The target is the probable molybdenum cofactor guanylyltransferase from Methanosarcinaceae.

Target sequence: MRESVIFNAGIVGTMPRSALILAGGKGKRFGYKEKALIEIEGTPVISRIINTLEPLVDEIIISLRDKHQYNLLARLTGELPTAFDEYEGVGPLAGILAGLKTASYEYIFVTACDMPFPDPKIVELLFSRSQGHDCALIKRKNGSYEPLCAVYRTCLLIPLIEKSMRDNRYFILSPVFEMNDMVEVDIAEIEKIDPSLACLQNINTLDDLRAVRNDFTGS

Starting minibinder sequence: MRELNEEEKAKVEILTKKAIEAFERYYGRKASDAEKEELLSVMQEYYRKMGYEGVLEEIHRYFR

Predicted structure:
Amino acid sequence: MRESVIFNAGIVGTMPRSALILAGGKGKRFGYKEKALIEIEGTPVISRIINTLEPLVDEIIISLRDKHQYNLLARLTGELPTAFDEYEGVGPLAGILAGLKTASYEYIFVTACDMPFPDPKIVELLFSRSQGHDCALIKRKNGSYEPLCAVYRTCLLIPLIEKSMRDNRYFILSPVFEMNDMVEVDIAEIEKIDPSLACLQNINTLDDLRAVRNDFTGS
Amino acid sequence: MRELNEEEKAKVEILTKKAIEAFERYYGRKASDAEKEELLSVMQEYYRKMGYEGVLEEIHRYFR
């Protein structure tokens, strides 16, 4: 990132920060070839996420399937570091692992292209709450977590993912639950910042996309 | 880790069947016996941590 941004937006921002954007997912449910290129109000989702994260972190890493996908996205990702999924058929853990191994800094915000509305205040909250701990995750009222809007300590998560993959444990939360010092951020704290919970909105189907586009036209 | 009662075991069995179905739909192949055993183990662990609805949400999120 830029050297003129020694202090991140966060209050404790003397520590450098990484972000990882998982872009390797296929858009089969949308009828698109690339989820990352889906546009909302004329802007590709990957560009929206990059633009939001750029002032908040010192490094953005893009996790991709392969070189072909890189060539399709290169105009939007520019010179950002990229990592390639080396384990076809494993799901998102392989993409996360590749990105973590590329990362330069101790804490990393992890997100995916199907979550196109990261919120700067919430990203900042997650980094702040993770400091000195293993990770910070949002916990919903029904007991579920959002692992793809979370901050992790990179060096601790890497070996846990490798172990999970060797053990045929494919859920993202499997290695995360083996981290000993997880900070749970109650969804109520997120609702105070953004009652709409837009940062937790997934776009995985055509119906999801239509709902998002209708909100823009109806607002 | 405490033993699940019969009602809880029945809920975990339902979740495991749902997880296997989602797994097989996502990967386009049958889960092996080892993969089914691991899915059962994960569903038991997740049930203890998140309860039935929390685990069901996680199945839907991961394999969607």
């Amino acid at each position: 990132m830029r050297e003129s941004v020694i202090f991140n937006a966060g209050i404790v921002g003397t520590m450098p920060r990484s972000a990882l954007i998982l872009a390797g997912g296929k858009g089969k449910r949308f009828g698109y070839k690339e989820k990352a290129l889906i546009e909302i109000e004329g802007t590709p989702v990957i560009s929206r996420i990059i633009n939001t994260l750029e002032p908040l972190v010192d490094e953005i890493i893009i996790s991709l399937r392969d070189k072909h996908q890189y060539n399709l996205l290169a105009r939007l990702t520019g010179e950002l570091p990229t990592a390639f999924d080396e384990y076809e058929g494993v799901g998102p853990l392989a993409g996360i692992l590749a990105g973590l191994k590329t990362a330069s800094y101790e804490y990393i915000f992890v997100t995916a292209c199907d979550m196109p509305f990261p919120d700067p205040k919430i990203v900042e909250l997650l980094f702040s709450r993770s400091q000195g701990h293993d990770c910070a995750l949002i916990k919903r009222k029904n007991g579920s977590y959002e692992p793809l809007c979370a901050v992790y300590r990179t060096c601790l998560l890497i070996p846990l993912i490798e172990k999970s993959m060797r053990d045929n444990r494919y859920f993202i939360l499997s290695p995360v639950f083996e981290m000993n010092d997880m900070v749970e951020v109650d969804i109520a704290e997120i609702e105070k910042i953004d009652p709409s919970l837009a940062c937790l909105q997934n776009i995985n189907t055509l119906d999801d996309l239509r709902a998002v586009r209708n909100d823009f036209t109806g607002s | 880790m405490r033993e699940l009662n019969e009602e809880e075991k029945a809920k975990v069995e339902i979740l495991t069947k749902k997880a296997i179905e989602a797994f097989e739909r996502y990967y386009g192949r049958k889960a092996s016996d080892a993969e089914k055993e691991e899915l059962l183990s994960v569903m038991q662990e997740y049930y203890r941590k998140m309860g039935y609805e929390g685990v069901l949400e996680e199945i839907h999120r991961y394999f969607r």

All structures and effects on binding described here are computational predictions, not measurements.

In the first trial, grafting Y46→N onto the starting design greatly loosens its predicted grip on the target. Y46, in the binder's second helix, lies against target F171, L173 and F177 and hydrogen bonds to target S174. With asparagine there, the binder cannot be placed reliably, probably because a short polar side chain cannot cover this hydrophobic patch. The starting design remains the running best.

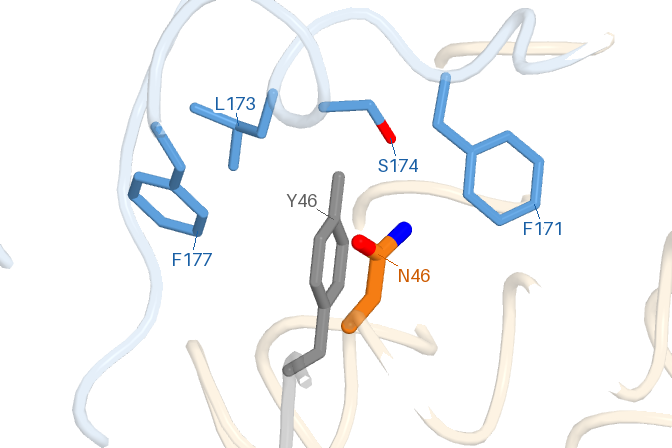
Y46→N is shown with the old side chain in gray, the new one in orange, and target F171, L173, S174 and F177 in blue. These views use one predicted model apiece and draw its polar contacts as dashes; the text counts only contacts that most of the models share.

For the binder carrying E53→Q/E57→A, the predicted association is on par with the running best. In the third helix, position 53 only grazes target N142 with either side chain, while alanine gives up most of E57's contact with target S144. Neither charge appears essential, and the mutations are not kept.

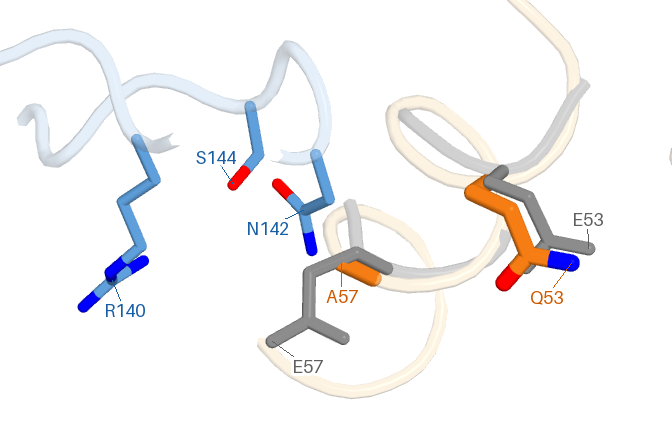
E53→Q/E57→A is shown beside target R140, N142 and S144.

According to the structural model, E7→K/Y46→K sharply decreases binding, and the pair is discarded. E7, in the first helix, has no stable target contact, whereas lysine at 46 replaces an aromatic ring with a charge beside hydrophobic target residues. The variant has no dependable binding geometry. Position 46 is the likelier cause, although this trial does not separate the two.

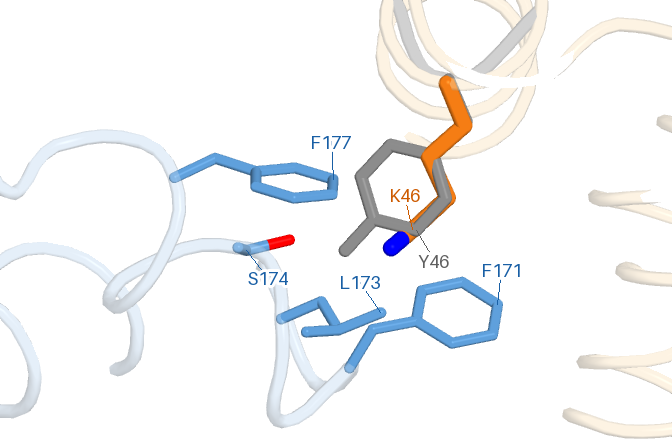
Y46→K is shown with target F171, L173, S174 and F177, the variant superposed on the earlier design's pose.

Given E45→S, the binder is predicted to bind about as before. Serine removes a salt bridge between the second helix and target R169, which suggests that this ion pair contributes little. The mutation is not carried forward.

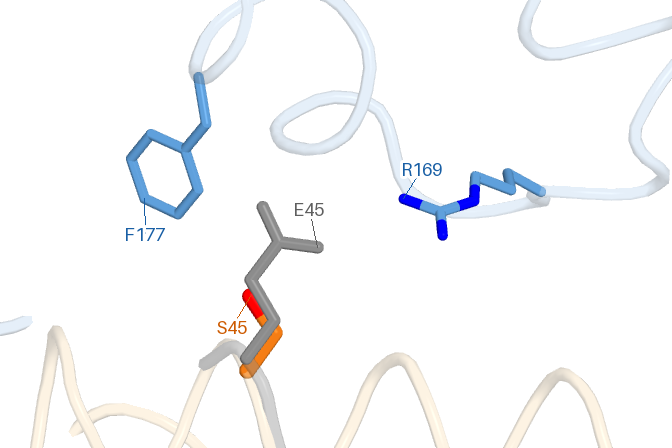
E45→S is shown near target R169 and F177.

With F23→R/M43→I, the modelled hold on the target is essentially unchanged. Arginine reaches from the first helix to target Y170, where F23 had no lasting contact, and isoleucine preserves methionine's packing against target F171. Elsewhere, binder E38 loses target R169 and binder L39 loses target F171. Gains and losses may offset each other, and the running best stands.

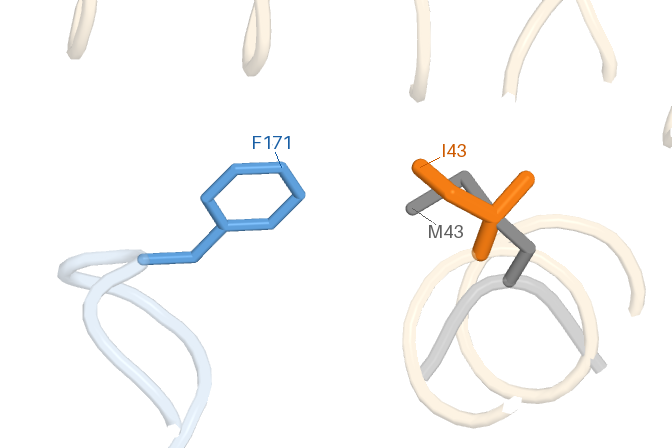
M43→I is shown with target F171.

Introducing R64→S is expected to leave binding largely intact. The binder's terminal arginine forms a salt bridge with target D114 and rests against target N204, while serine only brushes target R29 and N204. An ion pair at a chain end may be too mobile to add much. The mutation is not adopted.

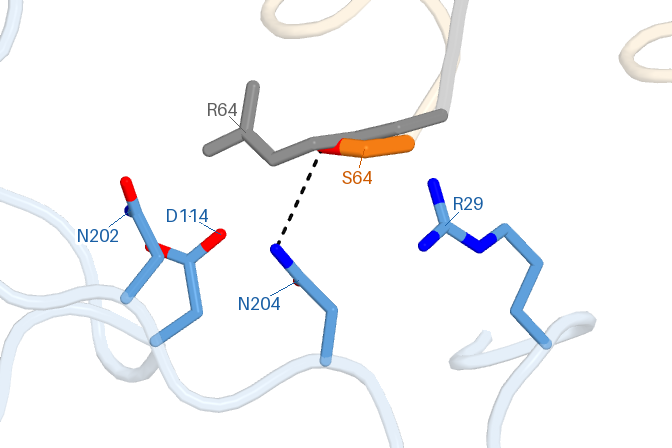
R64→S is shown among target R29, D114, N202 and N204.

Grafting M50→L/G54→Y onto the running best greatly weakens its predicted grip, and the pair is dropped. Binder M50 spans target G143, Y145, L173 and F177, and binder G54 makes a backbone-to-backbone hydrogen bond with target N142. No reliable complex emerges for the variant. Branched leucine may fit less well than flexible methionine, or tyrosine may obstruct the approach of the two backbones.

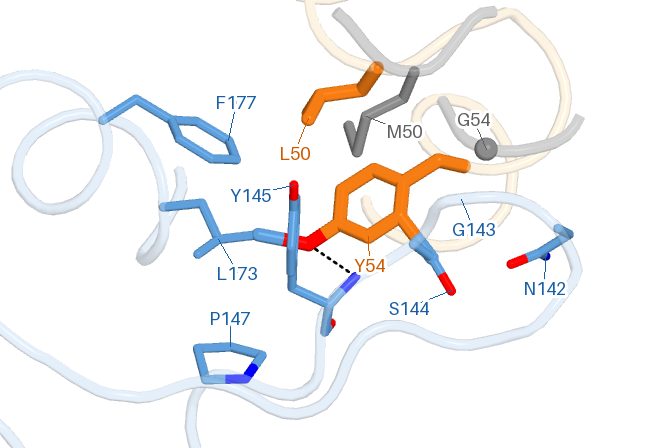
M50→L/G54→Y is shown with target N142, G143, S144, Y145, P147, L173 and F177.

For the binder carrying G54→L alone, the computed association is disfavored relative to the running best. The binder's placement is again uncertain, so no new contacts can be assigned. A plausible reading is that glycine lets the third helix come close enough to bond with the backbone of target N142, and that bulk, whether leucine or tyrosine, interferes. G54 is retained.

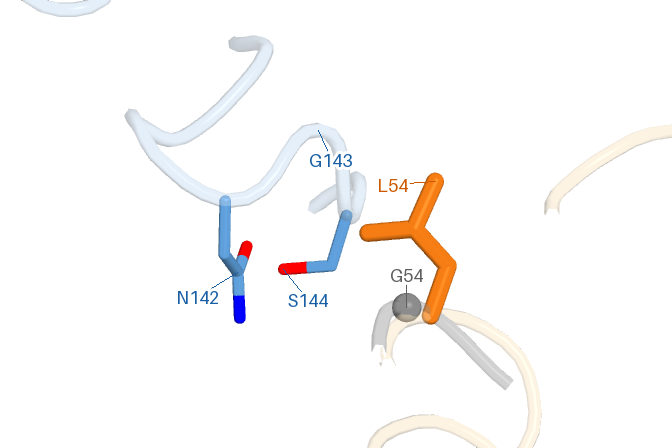
G54→L is shown beside target N142, G143 and S144.

According to the structural model, Y62→H increases binding, and this variant becomes the running best. The tyrosine, in the third helix, touches target P92, Y170 and F171 and hydrogen bonds to the backbone of target V90. Histidine keeps only the contact with F171, so the contacts do not explain the gain. The smaller ring may simply be easier to accommodate among these target loops.

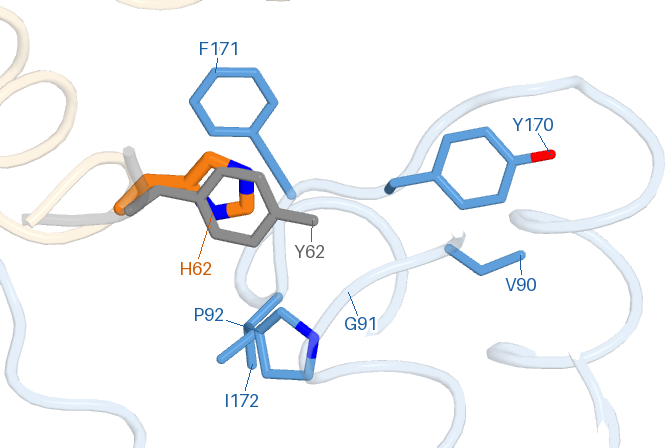
Y62→H is shown with target V90, G91, P92, Y170, F171 and I172.

Given R25→D/M43→V, the binder is predicted to bind far less readily, and neither mutation is kept. Aspartate in the first helix just reaches target K28, where arginine had no stable partner, while valine loses the contact of position 43 with target F171. Binder L39 also leaves F171, and binder M50 leaves target G143 and Y145, although binder Y26 gains target G91 and binder H62 bonds to the backbone of target Y170. Valine may be too short where methionine and isoleucine suffice, but the charge reversal at 25 could also contribute.

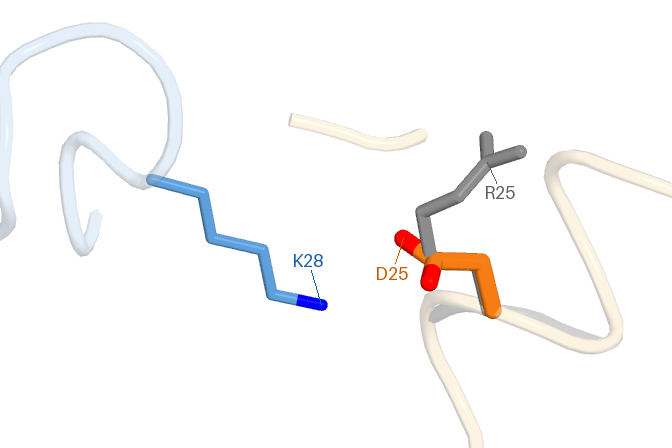
R25→D is shown near target K28, with the old binder superposed on the new pose.

With S41→Y, the predicted hold is about the same. In the second helix, serine's hydrogen bond to target R169 gives way to ring packing on that residue. Binder E38 no longer packs against R169 and binder E45 loses its salt bridge to it, while binder Y46 gains a hydrogen bond to the backbone of target L173. R169 seems to accept different partners, and S41 stays.

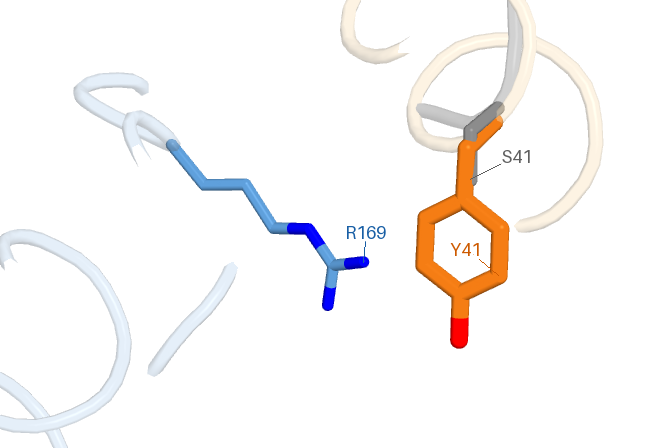
S41→Y is shown with target R169.

Introducing M50→Q/H62→F is expected to lower binding severely, so the running best is unchanged. The variant cannot be positioned with confidence. Glutamine puts a polar amide where methionine meets target Y145, L173 and F177, and phenylalanine replaces histidine with a larger, nonpolar ring beside target F171. Either change could be responsible.

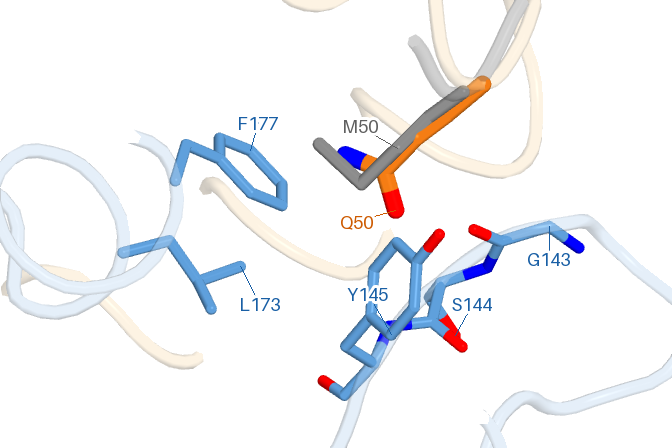
M50→Q is shown among target G143, S144, Y145, L173 and F177.

Grafting Y46→F/K49→H onto the running best greatly improves its predicted grip, and both mutations are carried forward alongside H62. Phenylalanine keeps the packing against target F171, L173, S174 and F177 but gives up the hydrogen bonds to S174. Histidine, like lysine, lies against target F177, and binder F63 gains a backbone hydrogen bond to target R29. Together with the asparagine and lysine variants, this suggests that position 46 needs its ring and can spare its hydroxyl, which may be costly to bury. The gain cannot, however, be assigned to either mutation alone.

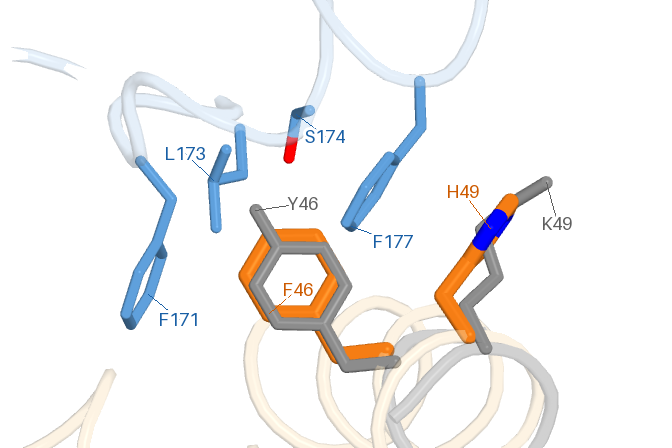
Y46→F/K49→H is shown with target F171, L173, S174 and F177.

For the binder carrying E38→K/E53→P, the modelled association is comparable to the running best. Lysine forfeits the salt bridge with target R169 but still lies along it, and adds a hydrogen bond to the backbone of target D167. Proline, like glutamate, only skims target N142, and binder F63 loses its bond to target R29. Both positions appear permissive, and the pair is not retained.

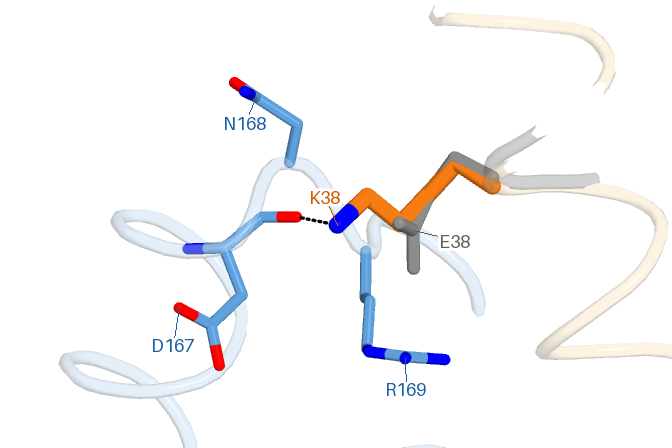
E38→K is shown beside target D167, N168 and R169.

According to the structural model, E57→Y leaves binding essentially unaffected. Tyrosine maintains the contact with target S144 and adds packing and a hydrogen bond with target R140, while the bond from binder F63 to target R29 is again lost. As with alanine earlier, the identity of residue 57 seems to matter little, and E57 stays.

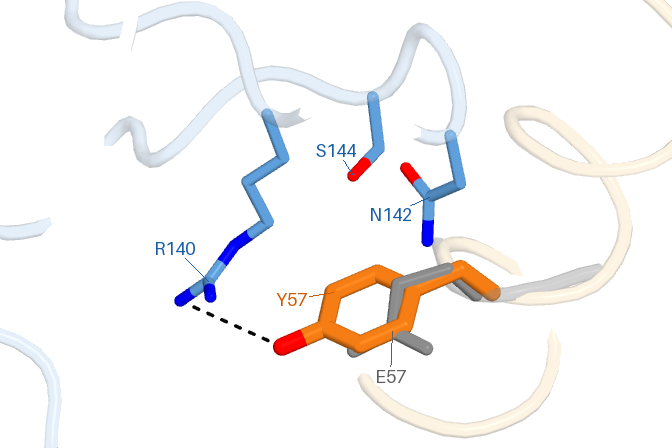
E57→Y is shown with target R140, N142 and S144.

Given R61→S/H62→Y, the binder is predicted to bind less readily, and the pair is rejected. Serine loses arginine's packing against target P147. The restored tyrosine touches target P92, Y170 and F171 and hydrogen bonds to the backbone of Y170. The decline agrees with the earlier preference for histidine despite its sparser contacts, although the loss of R61 may share responsibility.

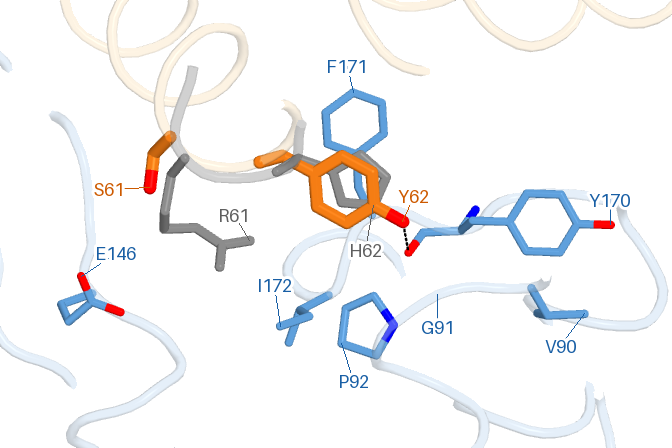
R61→S/H62→Y is shown with target V90, G91, P92, E146, Y170, F171 and I172.

The best design overall carries Y46→F/K49→H/Y62→H. Its interface is modelled with confidence, and it is predicted to bind far better than the starting design.

Final sequence: MRELNEEEKAKVEILTKKAIEAFERYYGRKASDAEKEELLSVMQEFYRHMGYEGVLEEIHRHFR

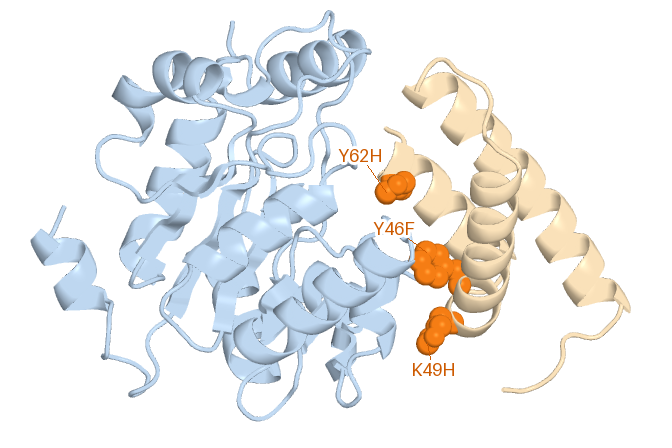
The final complex is shown with the target in pale blue, the binder in pale orange, and the side chains that differ from the start as orange spheres.

Taken together, the predictions favor a binder that covers target F171, L173 and F177 with hydrophobic side chains from its second helix. At the center are an aromatic ring at binder position 46 and methionine at 50, with F46 and H49 the best pairing tried. Binder L39, V42 and M43, joined by E58, H62 and F63 from the third helix, surround target F171. That helix fares best with glycine at 54, next to the backbone of target N142, and with histidine rather than tyrosine at 62. Binder positions 38, 41, 45, 53, 57 and 64 tolerate the substitutions tried, even when salt bridges are lost. The predictions argue against a short polar or charged residue at 46 and bulk at 54. Less certainly, because these come only from paired mutations, they also argue against replacing M50 or R61, or shortening M43 to valine.